# Side-chain changes in a nanobody against a cyanobacterial core-binding domain protein

A tryptophan in a loop, set beside helices bearing aromatic and charged side chains, marks the site considered here on the core-binding (CB) domain-containing protein from Cyanophyceae. The binder is a nanobody. All structures are computational models of the complex, and all binding outcomes are predictions, not measurements.

Target sequence: MSEFEKEVAKIEKYNQPLLDGFKVWLEKANLSAKTIKMHITNIEFFAEYLVYYEPLQKLDEADEQDVSSFLIDWFPRKALWASESSTKSYMTSFKKFFSYMVETDKISPDIEAEVKDTLKEYKDDFLDAVSE

Starting nanobody: EVQLVESGGGVVQPGRSLRLSCAASGFIFSKSMMHWVRQAPGKGLEWIGNIFNDVLINYNPSLKSLVTISRDDSTNTLYLQMNSLRAEDTAIYYCARARLGFVSDISDFDSWGKGTLVTVSS

Modelled complex:
Amino acid sequence: MSEFEKEVAKIEKYNQPLLDGFKVWLEKANLSAKTIKMHITNIEFFAEYLVYYEPLQKLDEADEQDVSSFLIDWFPRKALWASESSTKSYMTSFKKFFSYMVETDKISPDIEAEVKDTLKEYKDDFLDAVSE
Amino acid sequence: EVQLVESGGGVVQPGRSLRLSCAASGFIFSKSMMHWVRQAPGKGLEWIGNIFNDVLINYNPSLKSLVTISRDDSTNTLYLQMNSLRAEDTAIYYCARARLGFVSDISDFDSWGKGTLVTVSS
């Protein structure tokens, strides 16, 4: 196992409690089990993006720049199945995830605010990125 | 060692259906996104679709009405159901895995089966 792969594994281990906590947090919102699994799966894919290239990032180190880069560039290039529907699904998952992270004191409320502002401001650009 | 073995290919008449299987070993199948890819004679690779779990199953838009991908994690088996087969569906069909599991960019696939030939012929 390369040094890169070892560092990715450390980050994956670090992220797992964050993902487990997100699942519990989502369960409080009366969402179906299928919807909860979808949100977790979406954030797992985002976590994979964060460790695709150096510098490697943990889920609690992500900000609005990482979210926008995922939606405008990474997702359209790396997911042949990307669509407006799936893009909207990811946007909803990001709003929920960053709210969870603030509520559990993992990130600053400023980061959540910037993510929500970015999602609102650039929504049409994100949808256009997967329409081609 | 990662191993992917496709089966279920053969000669089939136009309009018929066929189900392909892919037996997987050497990795944690249940935590991996699995892909189907095909290559028609004289053509490049064409991504068919992928599956991670029951909420993340995706298809090439041009094939969406013709195929269904499923998996059985208890037997480490991936399936491709193809319906209303046409002569242009003649191809070698491969199952594949990406190094990072959610990616569907074919250039990032690190593990491939040897393929199973499907010939659609009257």
């Amino acid at each position: 196992m390369s040094e890169f792969e070892k560092e990715v594994a450390k980050i994956e281990k670090y992220n797992q409690p964050l993902l487990d906590g997100f699942k519990v947090w989502l369960e409080k919102a009366n969402l179906s089990a299928k919807t909860i699994k979808m949100h977790i799966t979406n954030i797992e894919f985002f976590a994979e993006y964060l460790v695709y290239y150096e510098p490697l990032q943990k889920l609690d180190e992500a900000d609005e720049q990482d979210v926008s880069s995922f939606l405008i560039d990474w997702f359209p290039r790396k997911a042949l199945w990307a669509s407006e529907s799936s893009t909207k699904s990811y946007m909803t998952s990001f709003k929920k995830f960053f709210s969870y992270m603030v509520e559990t004191d993992k990130i600053s409320p400023d980061i959540e605010a910037e993510v929500k502002d970015t999602l609102k401001e650039y929504k049409d650009d994100f949808l256009d990125a997967v329409s081609e | 060692e990662v191993q992917l073995v496709e089966s279920g290919g053969g000669v089939v008449q136009p309009g018929r259906s066929l189900r392909l299987s892919c037996a997987a070993s050497g990795f944690i199948f249940s935590k991996s996104m699995m892909h189907w890819v095909r290559q028609a004679p004289g053509k490049g690779l064409e991504w068919i679709g992928n599956i991670f779990n029951d909420v993340l199953i995706n298809y090439n838009p041009s094939l969406k009405s013709l195929v269904t991908i499923s998996r059985d994690d208890s037997t480490n088996t991936l399936y491709l159901q193809m319906n209303s087969l046409r002569a242009e569906d003649t191809a070698i069909y491969y199952c594949a895995r990406a190094r990072l599991g959610f990616v569907s960019d074919i250039s990032d696939f690190d593990s491939w089966g040897k393929g199973t030939l499907v010939t659609v012929s009257s």

Residues are numbered sequentially along each chain, not by an antibody scheme. Initially, the binder's CDR2 meets target K34, K37, M38, T41 and W81, its framework residue W47 rests against target L80 and W81, and its CDR3 reaches a surface that includes target E48, Y52 and K78. Each mutant is made from, and compared with, the best design so far, called the incumbent.

## F102V

F102V seems to diminish predicted affinity. In the starting design, this CDR3 phenylalanine lies against target T41, E44, F45 and E48, and its backbone hydrogen-bonds to E48. Valine probably covers too little of that surface, although the mutant yields no reliable pose to confirm this.

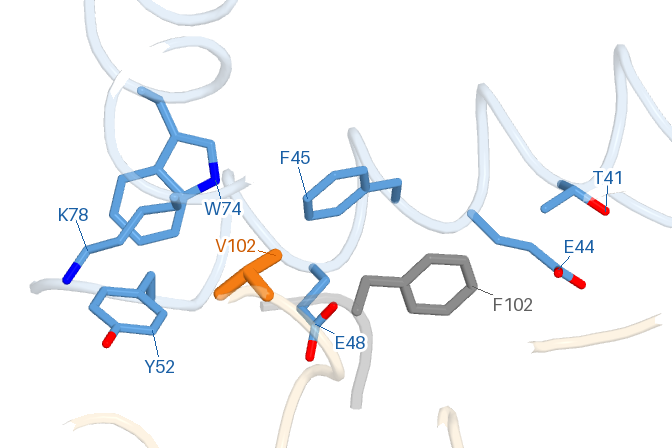
F102V laid onto the earlier design's pose, with the old side chain gray, the new one orange, and target residues including T41, E44, F45 and E48 blue. These views use one predicted model apiece and draw its polar contacts as dashes; a bond that most other predictions lack is treated as absent in the text.

## D108N

For the binder carrying D108N, the modelled association is disfavored relative to the incumbent. This CDR3 aspartate forms a salt bridge with target K78 and a hydrogen bond to target Y52. The mutant's placement is uncertain, but loss of the negative charge is a plausible cause.

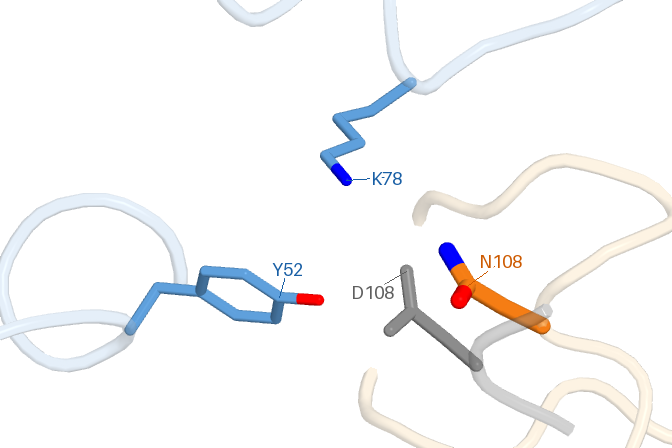
D108N with target Y52 and K78.

## D105Y

Should the binder carry D105Y, its affinity is expected to fall. D105, also in CDR3, lies against target K78 and pairs with its charge. A bulky, neutral tyrosine cannot form that salt bridge, and the model leaves open what it does instead.

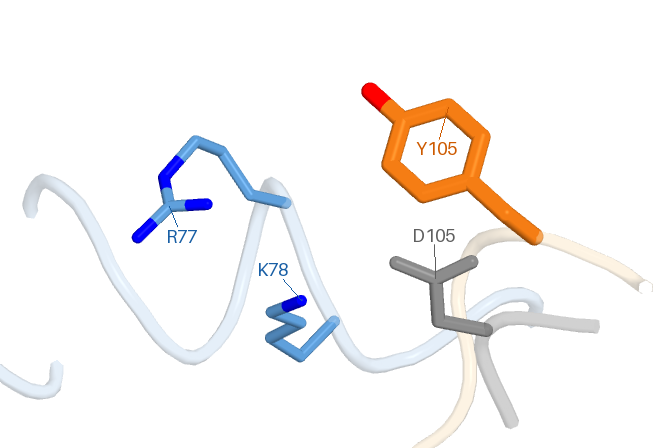
D105Y with target R77 and K78.

## N58W

Predicted binding with N58W worsens sharply. The original CDR2 asparagine sits against target W81. An indole might in principle stack there, but no dependable complex emerges, suggesting that the space does not suit so large a group.

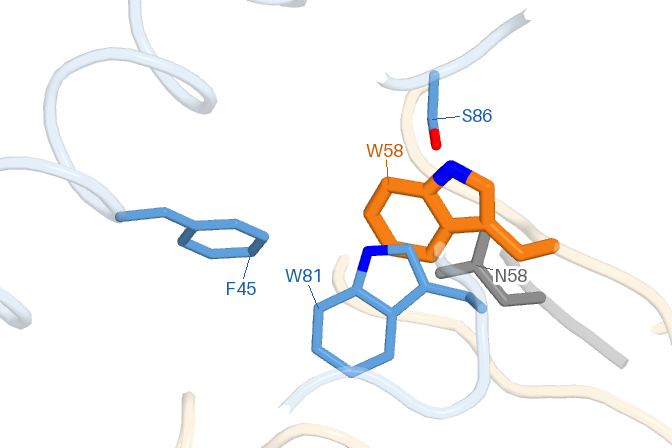
N58W with target F45, W81 and S86.

## V55Y

The computed verdict on V55Y is greatly reduced binding. This CDR2 valine nestles among target K34, K37 and M38, whose long side chains offer nonpolar surface. Tyrosine may crowd that helix, though the mutant cannot be placed with confidence.

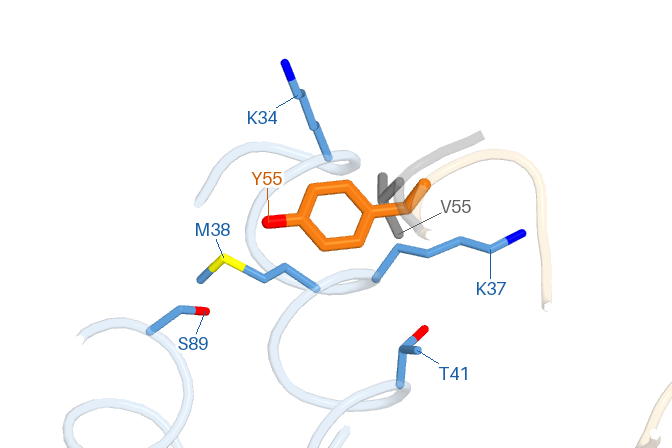
V55Y with target K34, K37, M38, T41 and S89.

## N58M

In the N58M mutant, the binder's predicted hold on the target is much weaker. No trustworthy pose shows what replaces the asparagine's contact with target W81. Since flexible methionine and rigid tryptophan both fare badly, the position appears to prefer something small, polar or both.

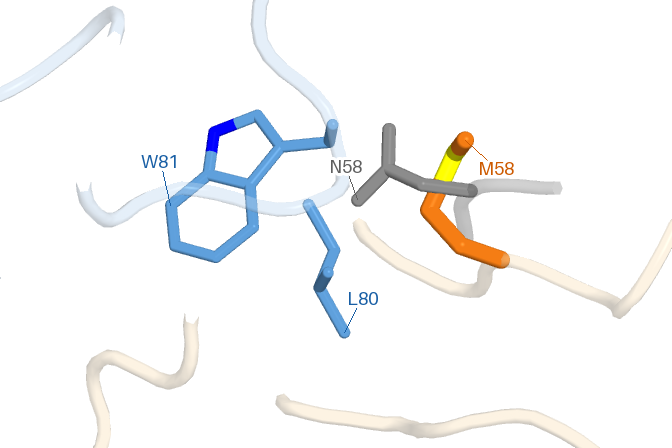
N58M with target L80 and W81.

## D54E

D54E seems to diminish modelled affinity. The CDR2 aspartate forms a salt bridge with target K37, and the longer glutamate retains it while also resting against the lysine. These contacts do not explain the loss. The starting design remains the incumbent.

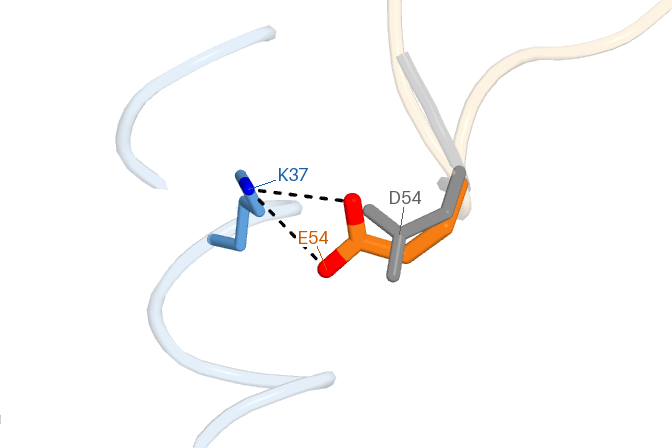
D54E with target K37.

## G101F

For the binder carrying G101F, the predicted association is favored over the incumbent. The CDR3 glycine offers only a backbone hydrogen bond to target E48. Phenylalanine keeps that bond and lays its ring against target F45 and E48.

The surrounding interface also shifts. Binder M33, F52 and L56 gain contact with target F45, while L56 leaves target W81 and binder S104 loses its hydrogen bonds to the backbone of target K78. Better burial of F45 plausibly outweighs those losses, and G101F is carried forward.

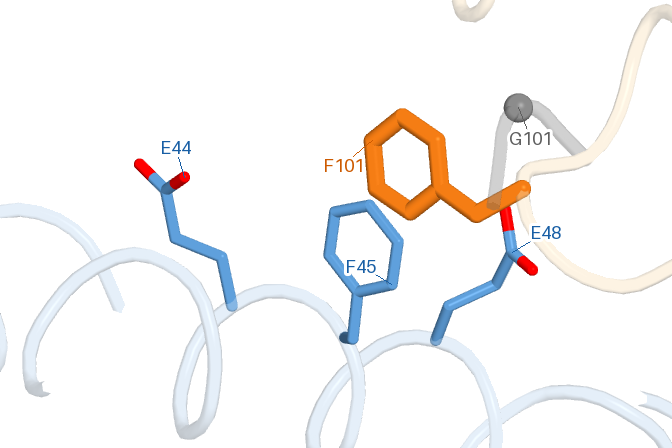
G101F with target E44, F45 and E48.

## F102G

Should the binder carry F102G, its affinity is expected to fall steeply. With G101F present, binder F102 occupies a largely aromatic pocket formed by target F45, F70, W74, F75, K78, A79 and W81. Glycine only grazes part of it. Nearby, binder V103 loses its packing and backbone hydrogen bond with target L80, and binder S104 shifts from target K78 to L80. An emptied pocket and a looser loop are likely causes.

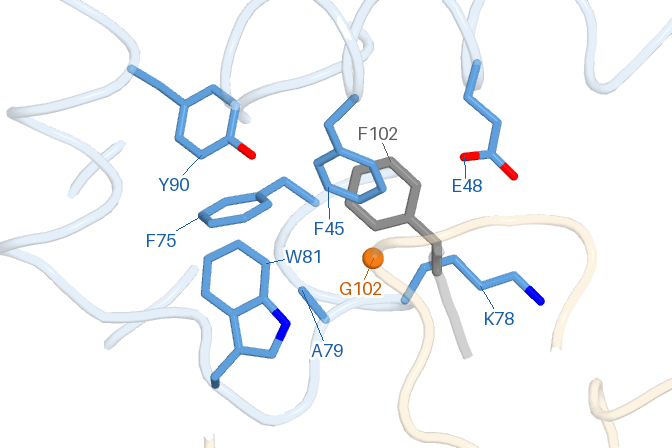
F102G with target residues including F45, F75, K78, A79 and W81.

## F102V on the G101F background

Computed binding with F102V worsens here too. Of the pocket lining that phenylalanine touches, valine reaches only target W74 and K78, and the backbone hydrogen bond to target E48 disappears. Hydrophobic character alone appears insufficient without the reach of the ring.

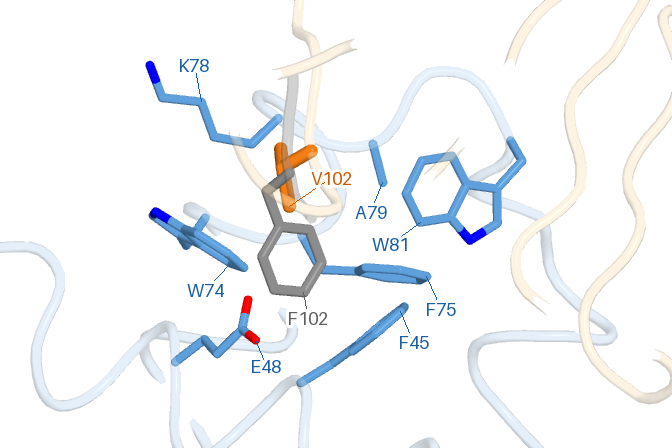
F102V with target residues including F45, E48, W74, F75 and K78.

## S104T

The predicted verdict on S104T is reduced binding. Either side chain at this CDR3 position touches target K78. With threonine, however, binder F102 loses its backbone hydrogen bond to target E48, as does binder V103 with target L80. The added methyl group may therefore disturb the neighboring backbone.

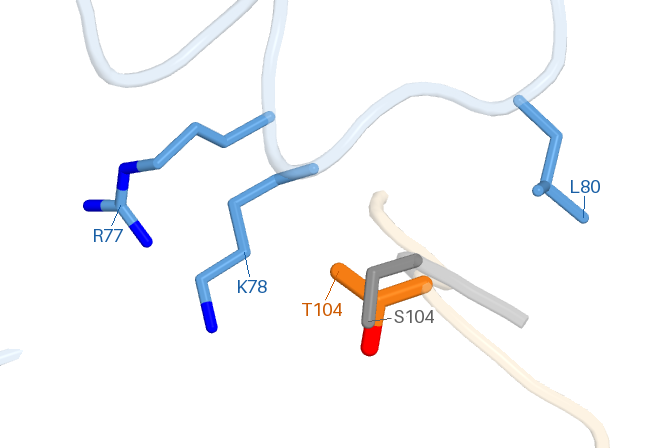
S104T with target R77, K78 and L80.

## L56V

In the L56V mutant, the binder's modelled hold on the target is stronger. The CDR2 leucine touches target F45, whereas the shorter valine settles against target T41. Elsewhere, binder V103 stops packing against target L80. Valine may fit more easily now that other binder residues cover F45, though the contacts alone do not establish why it helps. The incumbent becomes G101F+L56V.

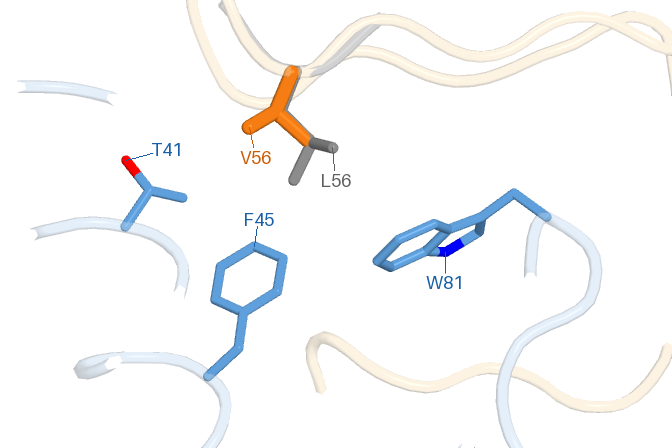
L56V with target T41, F45 and W81.

## F52Y

F52Y seems to leave predicted affinity about intact. Both rings at this CDR2 position lie against target T41 and F45, and the added hydroxyl makes no hydrogen bond to the target. The shared ring probably does the work, and the incumbent keeps phenylalanine.

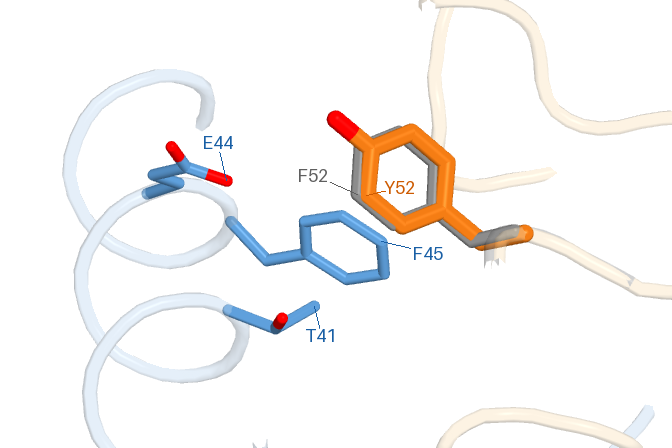
Binder F52Y with target T41, E44 and F45.

## L100G

For the binder carrying L100G, the computed association is strongly favored over the incumbent. The CDR3 leucine rests on target E48 and Y52, whereas glycine scarcely brushes E48. Binder V103 regains its packing against target L80, while binder F102 gives up its contact with target W81 and its backbone hydrogen bond to target E48.

These shifts, mostly losses, do not account for so large a gain. Glycine permits backbone angles that leucine disfavors and may let the loop settle with less strain. The incumbent becomes G101F+L56V+L100G.

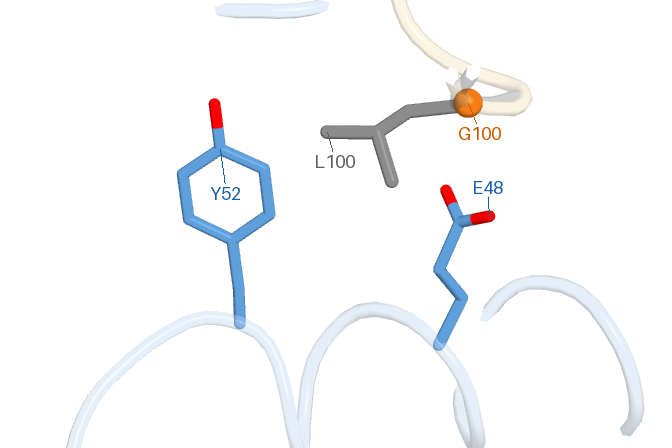
L100G with target E48 and Y52.

## F102V on the G101F+L56V+L100G background

Should this binder carry F102V, its affinity is predicted to drop substantially. Valine touches target Y52, W74 and K78 but relinquishes F45, F70, F75 and A79. Binder S104 also loses a backbone hydrogen bond that it makes with target K78 in the incumbent. An underfilled pocket is again the likely explanation.

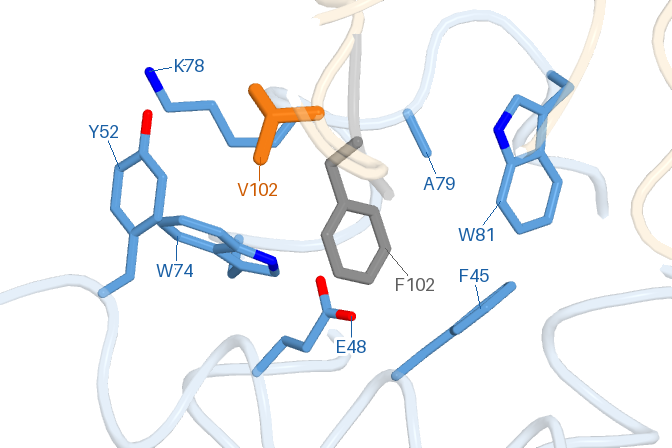
F102V with target residues including F45, Y52, W74, K78 and A79.

## D54W

Modelled binding with D54W roughly holds. Tryptophan gives up the salt bridge and instead lies along target A33, K34 and K37, perhaps compensating through buried surface. Taken with the earlier glutamate mutant, this suggests that charge alone does not decide what suits the position. The incumbent retains aspartate.

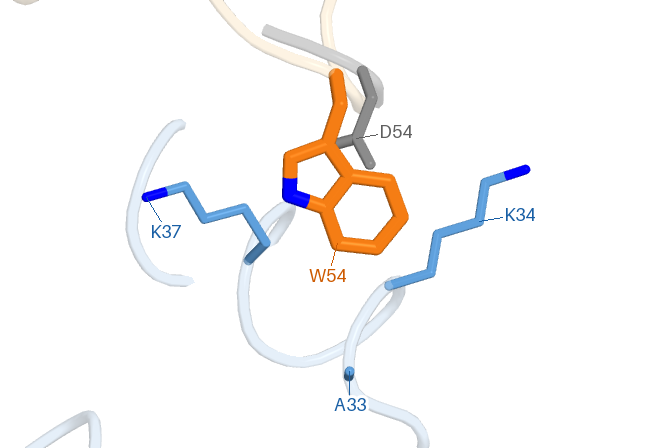
D54W with target A33, K34 and K37.

## F101A

The computed verdict on F101A is reduced binding. Alanine still touches target F45 and keeps the backbone hydrogen bond to target E48, adding another to target W81, but it no longer packs against E48. Binder F102 picks up that contact, while binder V103 loses its packing against target L80 and binder S104 its backbone bond to target K78. The larger ring may both cover the helix and help position the rest of CDR3.

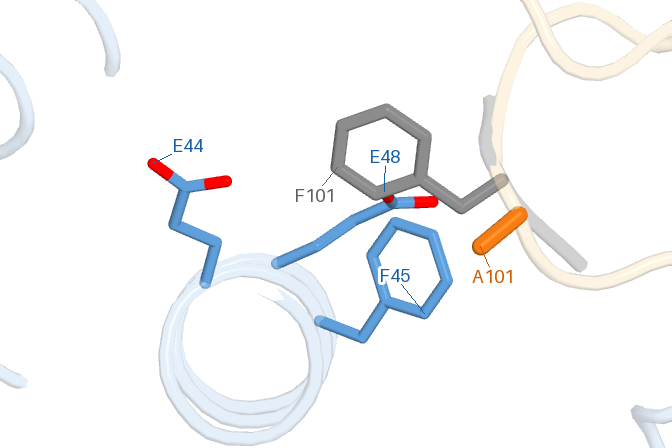
F101A with target E44, F45 and E48.

## L56V+L100G+G101F and the preferences of the site

The best design of the series carries L56V+L100G+G101F. It is predicted to bind far better than the start, and its interface is modelled with confidence.

Final nanobody: EVQLVESGGGVVQPGRSLRLSCAASGFIFSKSMMHWVRQAPGKGLEWIGNIFNDVVINYNPSLKSLVTISRDDSTNTLYLQMNSLRAEDTAIYYCARARGFFVSDISDFDSWGKGTLVTVSS

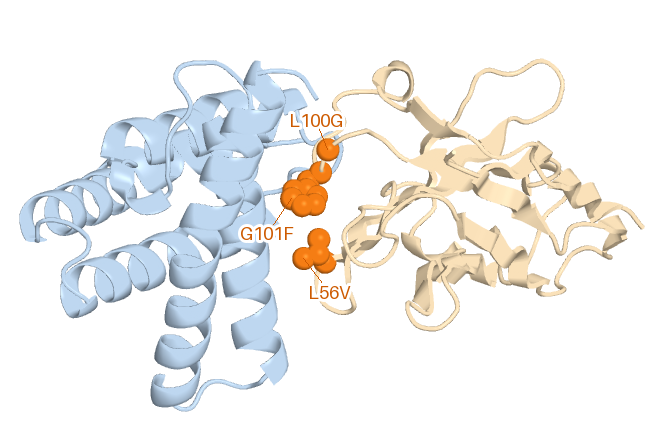
The whole final complex, with the target pale blue, the binder pale orange and the side chains that differ from the start shown as orange spheres.

The predictions favor a CDR3 with adjacent phenylalanines, F101 against target F45 and E48, and F102 in the pocket lined by target F45, F70, W74 and F75. Glycine is much preferred to leucine just before them. After them, binder V103 and S104 form backbone hydrogen bonds with the target's K78 to L80 segment, with serine preferred to threonine. Binder D105 and D108 outrank their neutral replacements in the starting design, although neither is among the final contacts.

In CDR2, the predictions favor compact valines at 55 and 56 along the helix bearing target M38 and T41. Position 52 accepts phenylalanine or tyrosine, and position 54 aspartate or tryptophan. A small, polar asparagine suits position 58, which joins binder M33, W47 and N50 around target W81. The changes to avoid, on these predictions, are shrinking either CDR3 phenylalanine, lengthening binder D54 to glutamate and adding bulk at binder positions 55 or 58.